# Side-chain mutations in an antibody against a phosphate transport regulator

A lone methionine lies among the charged and polar side chains of a helical surface on the phosphate transport regulator from Gammaproteobacteria. This surface is the target of an antibody Fv. All structures and outcomes described here are computed rather than measured, so the predicted effects on binding may be mistaken.

Target sequence: MVVNFGIPEEMQEEFLHYVKRSLDAIHQAHRVIEEMDKLLETGFKGRELKLVNDMIQELDSIEDDTDQMQIKLRKMLYTIESRYNPIDVMFLYKIIEWVGVLADQAQRVGSRIELMLARS

Starting Fv: VH: EVQLQQSGPELVKPGASVKISCKASGYDFKMDRLHWVKQSHGKSLEWVGYTWAVLDTTGYNQKFKSKATLTLDNSSRTAYMELRSLTSEDSAVYYCVRLAEPVIKPLPDYWGQGTTLTVSS VL: DIKMTQSPSSMYASLGERVTITCKASQGVAGLLSWFQQKPGKSPKTLIYRVDNLADGVPSRFSGSGSGQDYSLTISSLEYEDMGIYYCLQHGKTPVTFGAGTKLELK

Here is the predicted structure of the unmutated complex.
Amino acid sequence: MVVNFGIPEEMQEEFLHYVKRSLDAIHQAHRVIEEMDKLLETGFKGRELKLVNDMIQELDSIEDDTDQMQIKLRKMLYTIESRYNPIDVMFLYKIIEWVGVLADQAQRVGSRIELMLARS
Amino acid sequence: EVQLQQSGPELVKPGASVKISCKASGYDFKMDRLHWVKQSHGKSLEWVGYTWAVLDTTGYNQKFKSKATLTLDNSSRTAYMELRSLTSEDSAVYYCVRLAEPVIKPLPDYWGQGTTLTVSS
Amino acid sequence: DIKMTQSPSSMYASLGERVTITCKASQGVAGLLSWFQQKPGKSPKTLIYRVDNLADGVPSRFSGSGSGQDYSLTISSLEYEDMGIYYCLQHGKTPVTFGAGTKLELK
Repeated sequence: MVVNFGIPEEMQEEFLHYVKRSLDAIHQAHRVIEEMDKLLETGFKGRELKLVNDMIQELDSIEDDTDQMQIKLRKMLYTIESRYNPIDVMFLYKIIEWVGVLADQAQRVGSRIELMLARS
Repeated sequence: EVQLQQSGPELVKPGASVKISCKASGYDFKMDRLHWVKQSHGKSLEWVGYTWAVLDTTGYNQKFKSKATLTLDNSSRTAYMELRSLTSEDSAVYYCVRLAEPVIKPLPDYWGQGTTLTVSS
Repeated sequence: DIKMTQSPSSMYASLGERVTITCKASQGVAGLLSWFQQKPGKSPKTLIYRVDNLADGVPSRFSGSGSGQDYSLTISSLEYEDMGIYYCLQHGKTPVTFGAGTKLELK
């Protein structure tokens, strides 16, 4: 995996955990979409609405975790960056950012669905 | 298979400190929060706090901030709870518990077997 | 703090009876709601996690349901081994909080 090739040994495990939790956010967003499809197919029902809202709140908590993991990874990289090629360090900061954008976009899916459900 | 193995029962005098351990296996110790719960004689349950190894962080119930210190040893996959300035009100059974996180392949909640603490003269 | 109001505090039921225990949260718990059973002198045994997921080795007569603030545990047909105390817990928001328990006794 390209990630392991470029990731400093000092932060490899923490980076893999960050990616794993970010994937959990994407997975949860997918579950929200699937449940929303059921809601649209079977008609608007109070129980299903509350279930979708619960899943969105879970998604928010997963995204909070990824934000904290990103902060930790940036701090770890900052403490070791002088030992690495500066261009490689710039790419590492960008990779950390991009993984975070994936989790942010998953959370935005939930926020948009929540807004849609509030208007209906 | 997930296991949470706690240290054995403790009989201690008032004013002392005690350190209870919880050794974890069968899951990603760093990714999952590990919680501590106090169960008093009236069967009431109170959350003490959690440790989260991936971020090396702890969260405490405000009621226990001055009483408990939660720590980790990642190499041994062991969590610790130290209780200080013990009084008879600290006599209880203490559990570690891994609560199910919202993840792709979730595992159930798993409870340790409990550690009985008796504070007596 | 999220208050978990569990009902009833105790109940008597006959073998084969359908039993429902409820738990109401003072605010949303983000679907992080568990049910566990505790028998005298024993450690807690997880029955249901994340609202409606059956824990490994738990009989299919147990089920969980609910959303938002209202949750229930159902035993479809009571068996003798089901006697004990049942608790809900939420961990959607710290502090983690528990119901006061429901003692289930044979009629």

Numbering is sequential along each chain. Antibody residues are marked heavy or light, and all others belong to the target. Each variant is compared with the template, the best design up to that point.

## Heavy tryptophan 52 to glutamine

Heavy Trp52, in CDR-H2, rests against Asp65 and the site's methionine, Met69. With glutamine, predicted affinity falls sharply, and the complex cannot be modelled reliably. The smaller, polar side chain probably cannot replace the ring's broad packing surface.

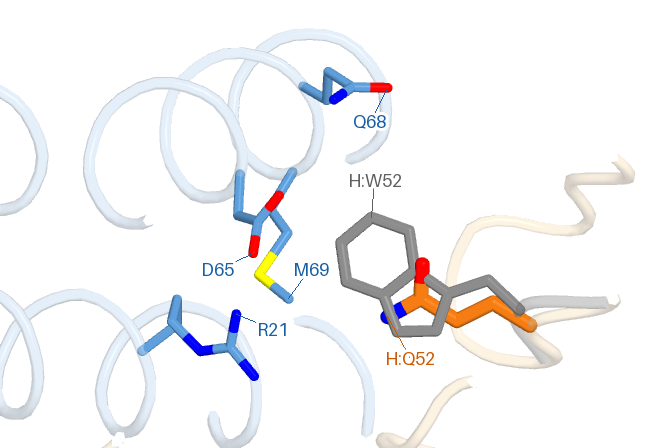
Heavy tryptophan 52 to glutamine, overlaid on the template pose near Arg21, Asp65, Gln68 and Met69, with the old side chain gray, the new one orange and target residues blue. Only one of the repeated predictions is pictured each time, with dashes for its possible hydrogen bonds; the discussion ignores those that don't recur across predictions.

## Heavy aspartate 28 to tyrosine

In CDR-H1, heavy Asp28 forms a hydrogen bond with His17 and a salt bridge with Lys20. The tyrosine variant ranks far worse and has no dependable placement on the target. Lost charge, added bulk or both could be responsible.

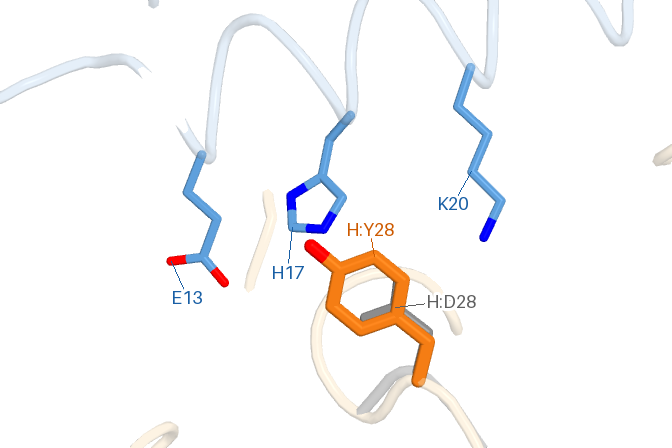
Heavy aspartate 28 to tyrosine, overlaid on the template pose near Glu13, His17 and Lys20.

## Heavy leucine 55 to arginine

Heavy Leu55 of CDR-H2 lies against Gln68, Met69 and Lys72. Arginine makes a much poorer predicted binder, whose orientation is uncertain. A positive charge beside Lys72 plausibly suits this patch less than a nonpolar side chain does.

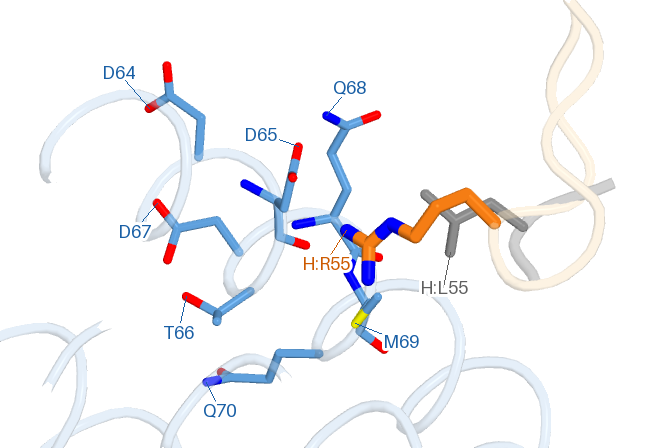
Heavy leucine 55 to arginine, overlaid on the template pose beside the stretch from Asp64 to Gln70.

## Light leucine 32 to tryptophan

Light Leu32, in CDR-L1, only grazes Glu58. The predicted effect of tryptophan is strongly negative, and no convincing complex emerges. So slight an original contact explains little, although the large ring may crowd the interface or neighbouring loops.

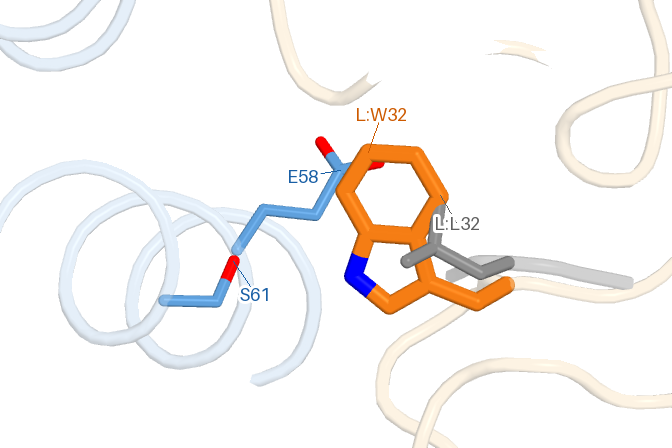
Light leucine 32 to tryptophan, overlaid on the template pose near Glu58 and Ser61.

## Light glycine 31 to histidine

Light Gly31, also in CDR-L1, makes marginal contact with Asp54 and Glu58. Predicted affinity rises with histidine, and this variant becomes the template. The new ring packs against both acidic residues, apparently filling space that glycine leaves empty with a polar group suited to carboxylate neighbours.

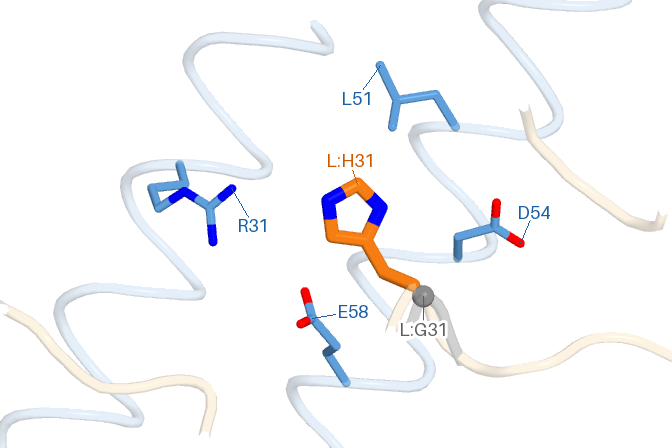
Light glycine 31 to histidine, with Arg31, Leu51, Asp54 and Glu58.

## Heavy isoleucine 104 to valine

Heavy Ile104, in CDR-H3, contacts Leu23 and His27 while its backbone hydrogen-bonds to Asp24. Valine ranks about equally, so the template stands. It loses Leu23 but keeps the hydrogen bond and packs against Asp24 and His27, suggesting that the extra methyl group contributes little.

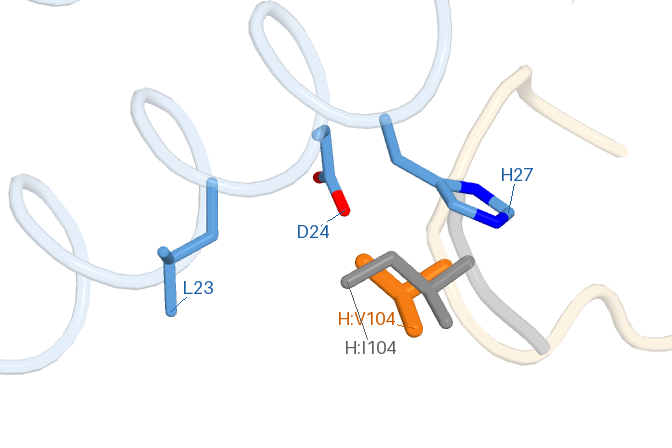
Heavy isoleucine 104 to valine, with Leu23, Asp24 and His27.

## Heavy proline 102 to glycine

Heavy Pro102 of CDR-H3 sits against Glu58 and Ile62. The glycine variant is a better predicted binder and takes over as the template.

Glycine itself only brushes Arg21 and Asp24, but its neighbours rearrange. Heavy Val103 gains a backbone hydrogen bond to Asp24 and contact with His27, while heavy Glu101 trades a salt bridge with Arg21 for a backbone hydrogen bond to it. Light His31 loses its packing against Glu58. Removing proline's backbone constraint probably lets the loop settle more favorably.

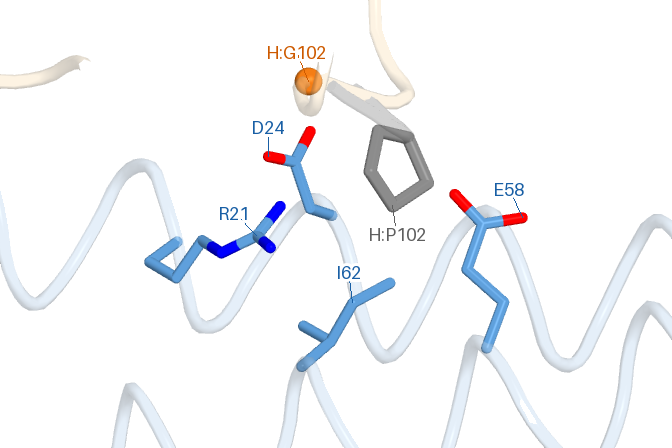
Heavy proline 102 to glycine, with Arg21, Asp24, Glu58 and Ile62.

## Light arginine 50 to isoleucine

Light Arg50, in CDR-L2, forms a salt bridge with Glu58 but lies near the similarly charged Arg31. The isoleucine variant ranks much worse. The new residue makes no lasting target contact, and although heavy Val103 gains Arg31, heavy Leu55 loses Lys72 and heavy Glu101 loses its hydrogen bond to Arg21. The salt bridge seems to outweigh any repulsion from Arg31.

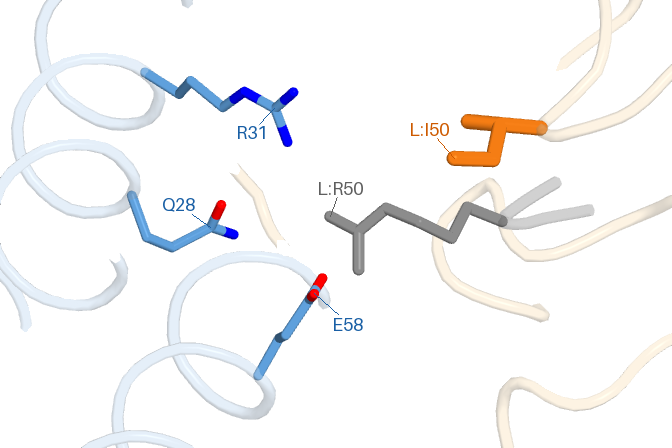
Light arginine 50 to isoleucine, with Gln28, Arg31 and Glu58.

## Heavy valine 54 to alanine

In CDR-H2, heavy Val54 touches His17 and Met69, and its backbone hydrogen-bonds to Lys72. The predicted effect of alanine is neutral, and valine stays. Both side-chain contacts disappear, as does the packing of heavy Lys30 against His17. The hydrogen bond survives and may be this position's main contribution.

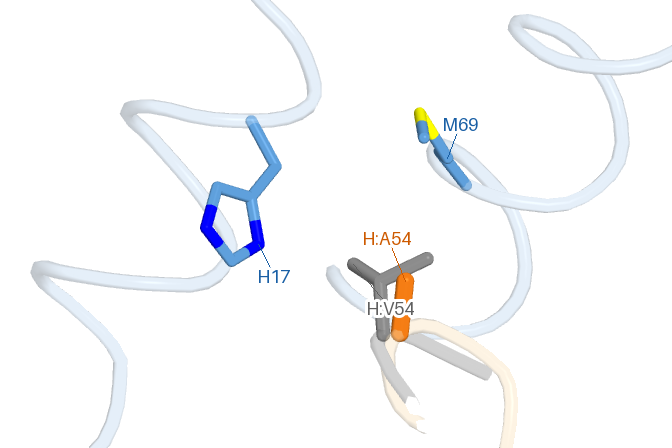
Heavy valine 54 to alanine, with His17 and Met69.

## Heavy glycine 102 to tyrosine

The template's heavy Gly102 has only glancing contact with Arg21 and Asp24. Tyrosine leaves predicted affinity essentially unchanged and is not carried forward. It packs against Lys20, Arg21 and Asp24, and CDR-H2 adds contacts with Glu14 and Lys72, but heavy Met31 loses His17, Lys20 and Arg21. These changes may cancel. Since a large ring is tolerated, glycine's advantage likely comes from removing proline rather than from being small.

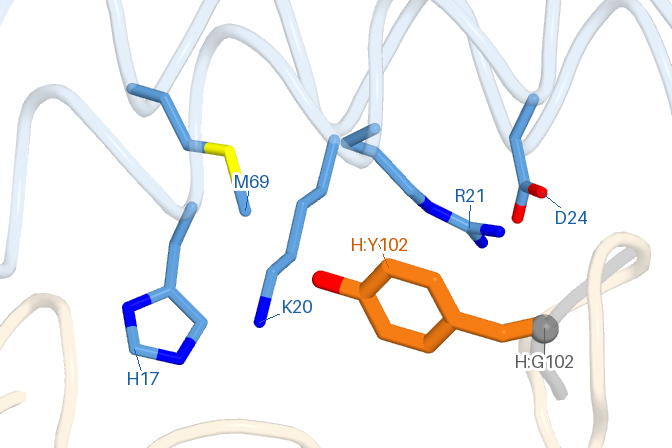
Heavy glycine 102 to tyrosine, with His17, Lys20, Arg21, Asp24 and Met69.

## Heavy aspartate 28 to asparagine

In the current template, heavy Asp28 hydrogen-bonds to and packs against His17, close to the negatively charged Glu13. With asparagine the predicted effect is negative. The amide scarcely reaches His17 or Lys20, and three other contacts go: heavy Met31 with Lys20, heavy Val54 with Met69 and light His31 with Asp54. Asparagine is close to aspartate in size, so this result, alongside that for tyrosine, points to the carboxylate as the useful feature.

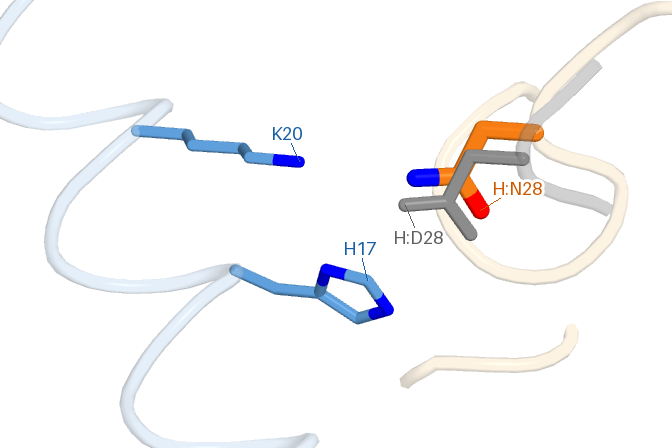
Heavy aspartate 28 to asparagine, with His17 and Lys20.

## Heavy valine 103 to isoleucine

Heavy Val103 lies against Asp24, His27 and Gln28, with a backbone hydrogen bond to Asp24. Isoleucine gives a comparable predicted binder, and the template is retained. It preserves these interactions and reaches Ile62, while light His31 regains Glu58. The contacts do not explain why the added packing brings no benefit.

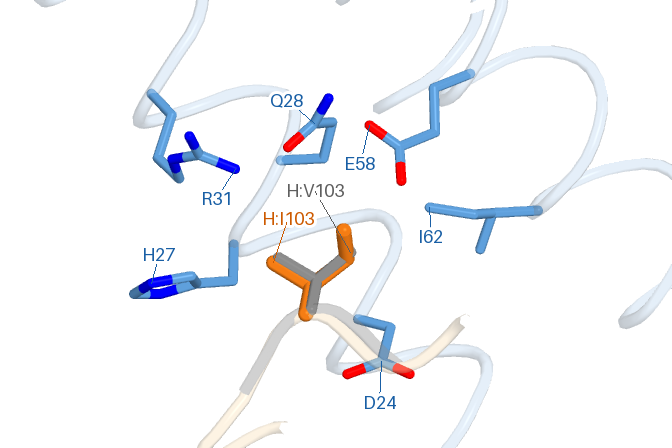
Heavy valine 103 to isoleucine, with Asp24, His27, Gln28, Arg31, Glu58 and Ile62.

## Light glycine 28 to threonine

Light Gly28, in CDR-L1, has no persistent contact with the target. The ranking holds level with threonine, so glycine remains. Threonine forms a hydrogen bond to Gln57, which may do little more than replace bonds to water.

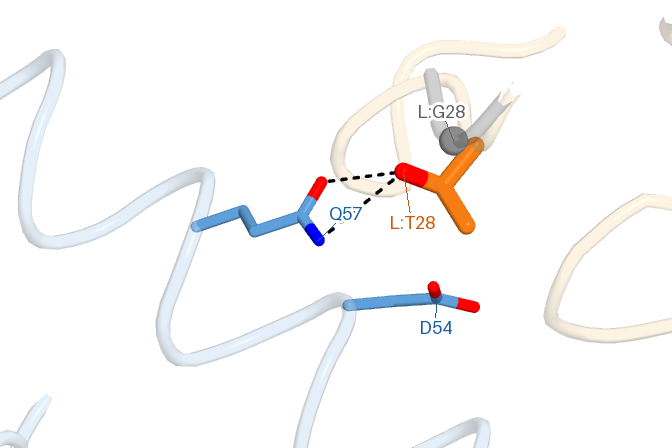
Light glycine 28 to threonine, with Asp54 and Gln57.

## Light arginine 50 to tyrosine

Light Arg50 still pairs with Glu58, close to Arg31. On mutation to tyrosine, predicted affinity falls. The ring finds no stable partner, and heavy Met31, Leu55 and Glu101 lose interactions with Lys20, Lys72 and Arg21, respectively. As with isoleucine, the missing salt bridge is the likely cause.

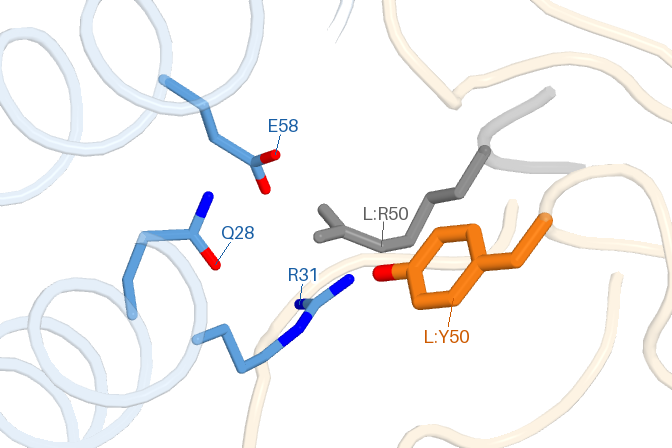
Light arginine 50 to tyrosine, with Gln28, Arg31 and Glu58.

## Light glycine 31 to histidine with heavy proline 102 to glycine

The best design carries these two mutations. It ranks far better than the starting Fv, and its interface is modelled with confidence.

Final Fv: VH: EVQLQQSGPELVKPGASVKISCKASGYDFKMDRLHWVKQSHGKSLEWVGYTWAVLDTTGYNQKFKSKATLTLDNSSRTAYMELRSLTSEDSAVYYCVRLAEGVIKPLPDYWGQGTTLTVSS VL: DIKMTQSPSSMYASLGERVTITCKASQGVAHLLSWFQQKPGKSPKTLIYRVDNLADGVPSRFSGSGSGQDYSLTISSLEYEDMGIYYCLQHGKTPVTFGAGTKLELK

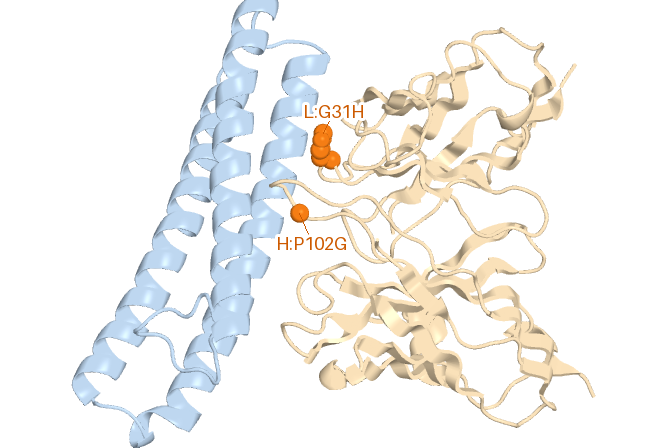
The final complex, with the target pale blue, the antibody pale orange and the side chains that differ from the start shown as orange spheres.

## What the target favors

The predictions favor aromatic and nonpolar packing around Met69, supplied by heavy Trp52 and Leu55, and two charged anchors: a carboxylate at heavy 28 facing His17, and arginine at light 50 facing Glu58. They also favor histidine at light 31 against Asp54, and a residue such as glycine at heavy 102, which appears to free CDR-H3 so that the backbones of heavy 103 and 104 both bond to Asp24. Valine or isoleucine serves at those two positions, and heavy 54 and light 28 tolerate the small changes tried.

The predictions argue against neutralizing either anchor, putting glutamine at heavy 52 or arginine at heavy 55, placing tryptophan at light 32, or keeping proline at heavy 102. Additional contacts alone do not reliably raise predicted affinity.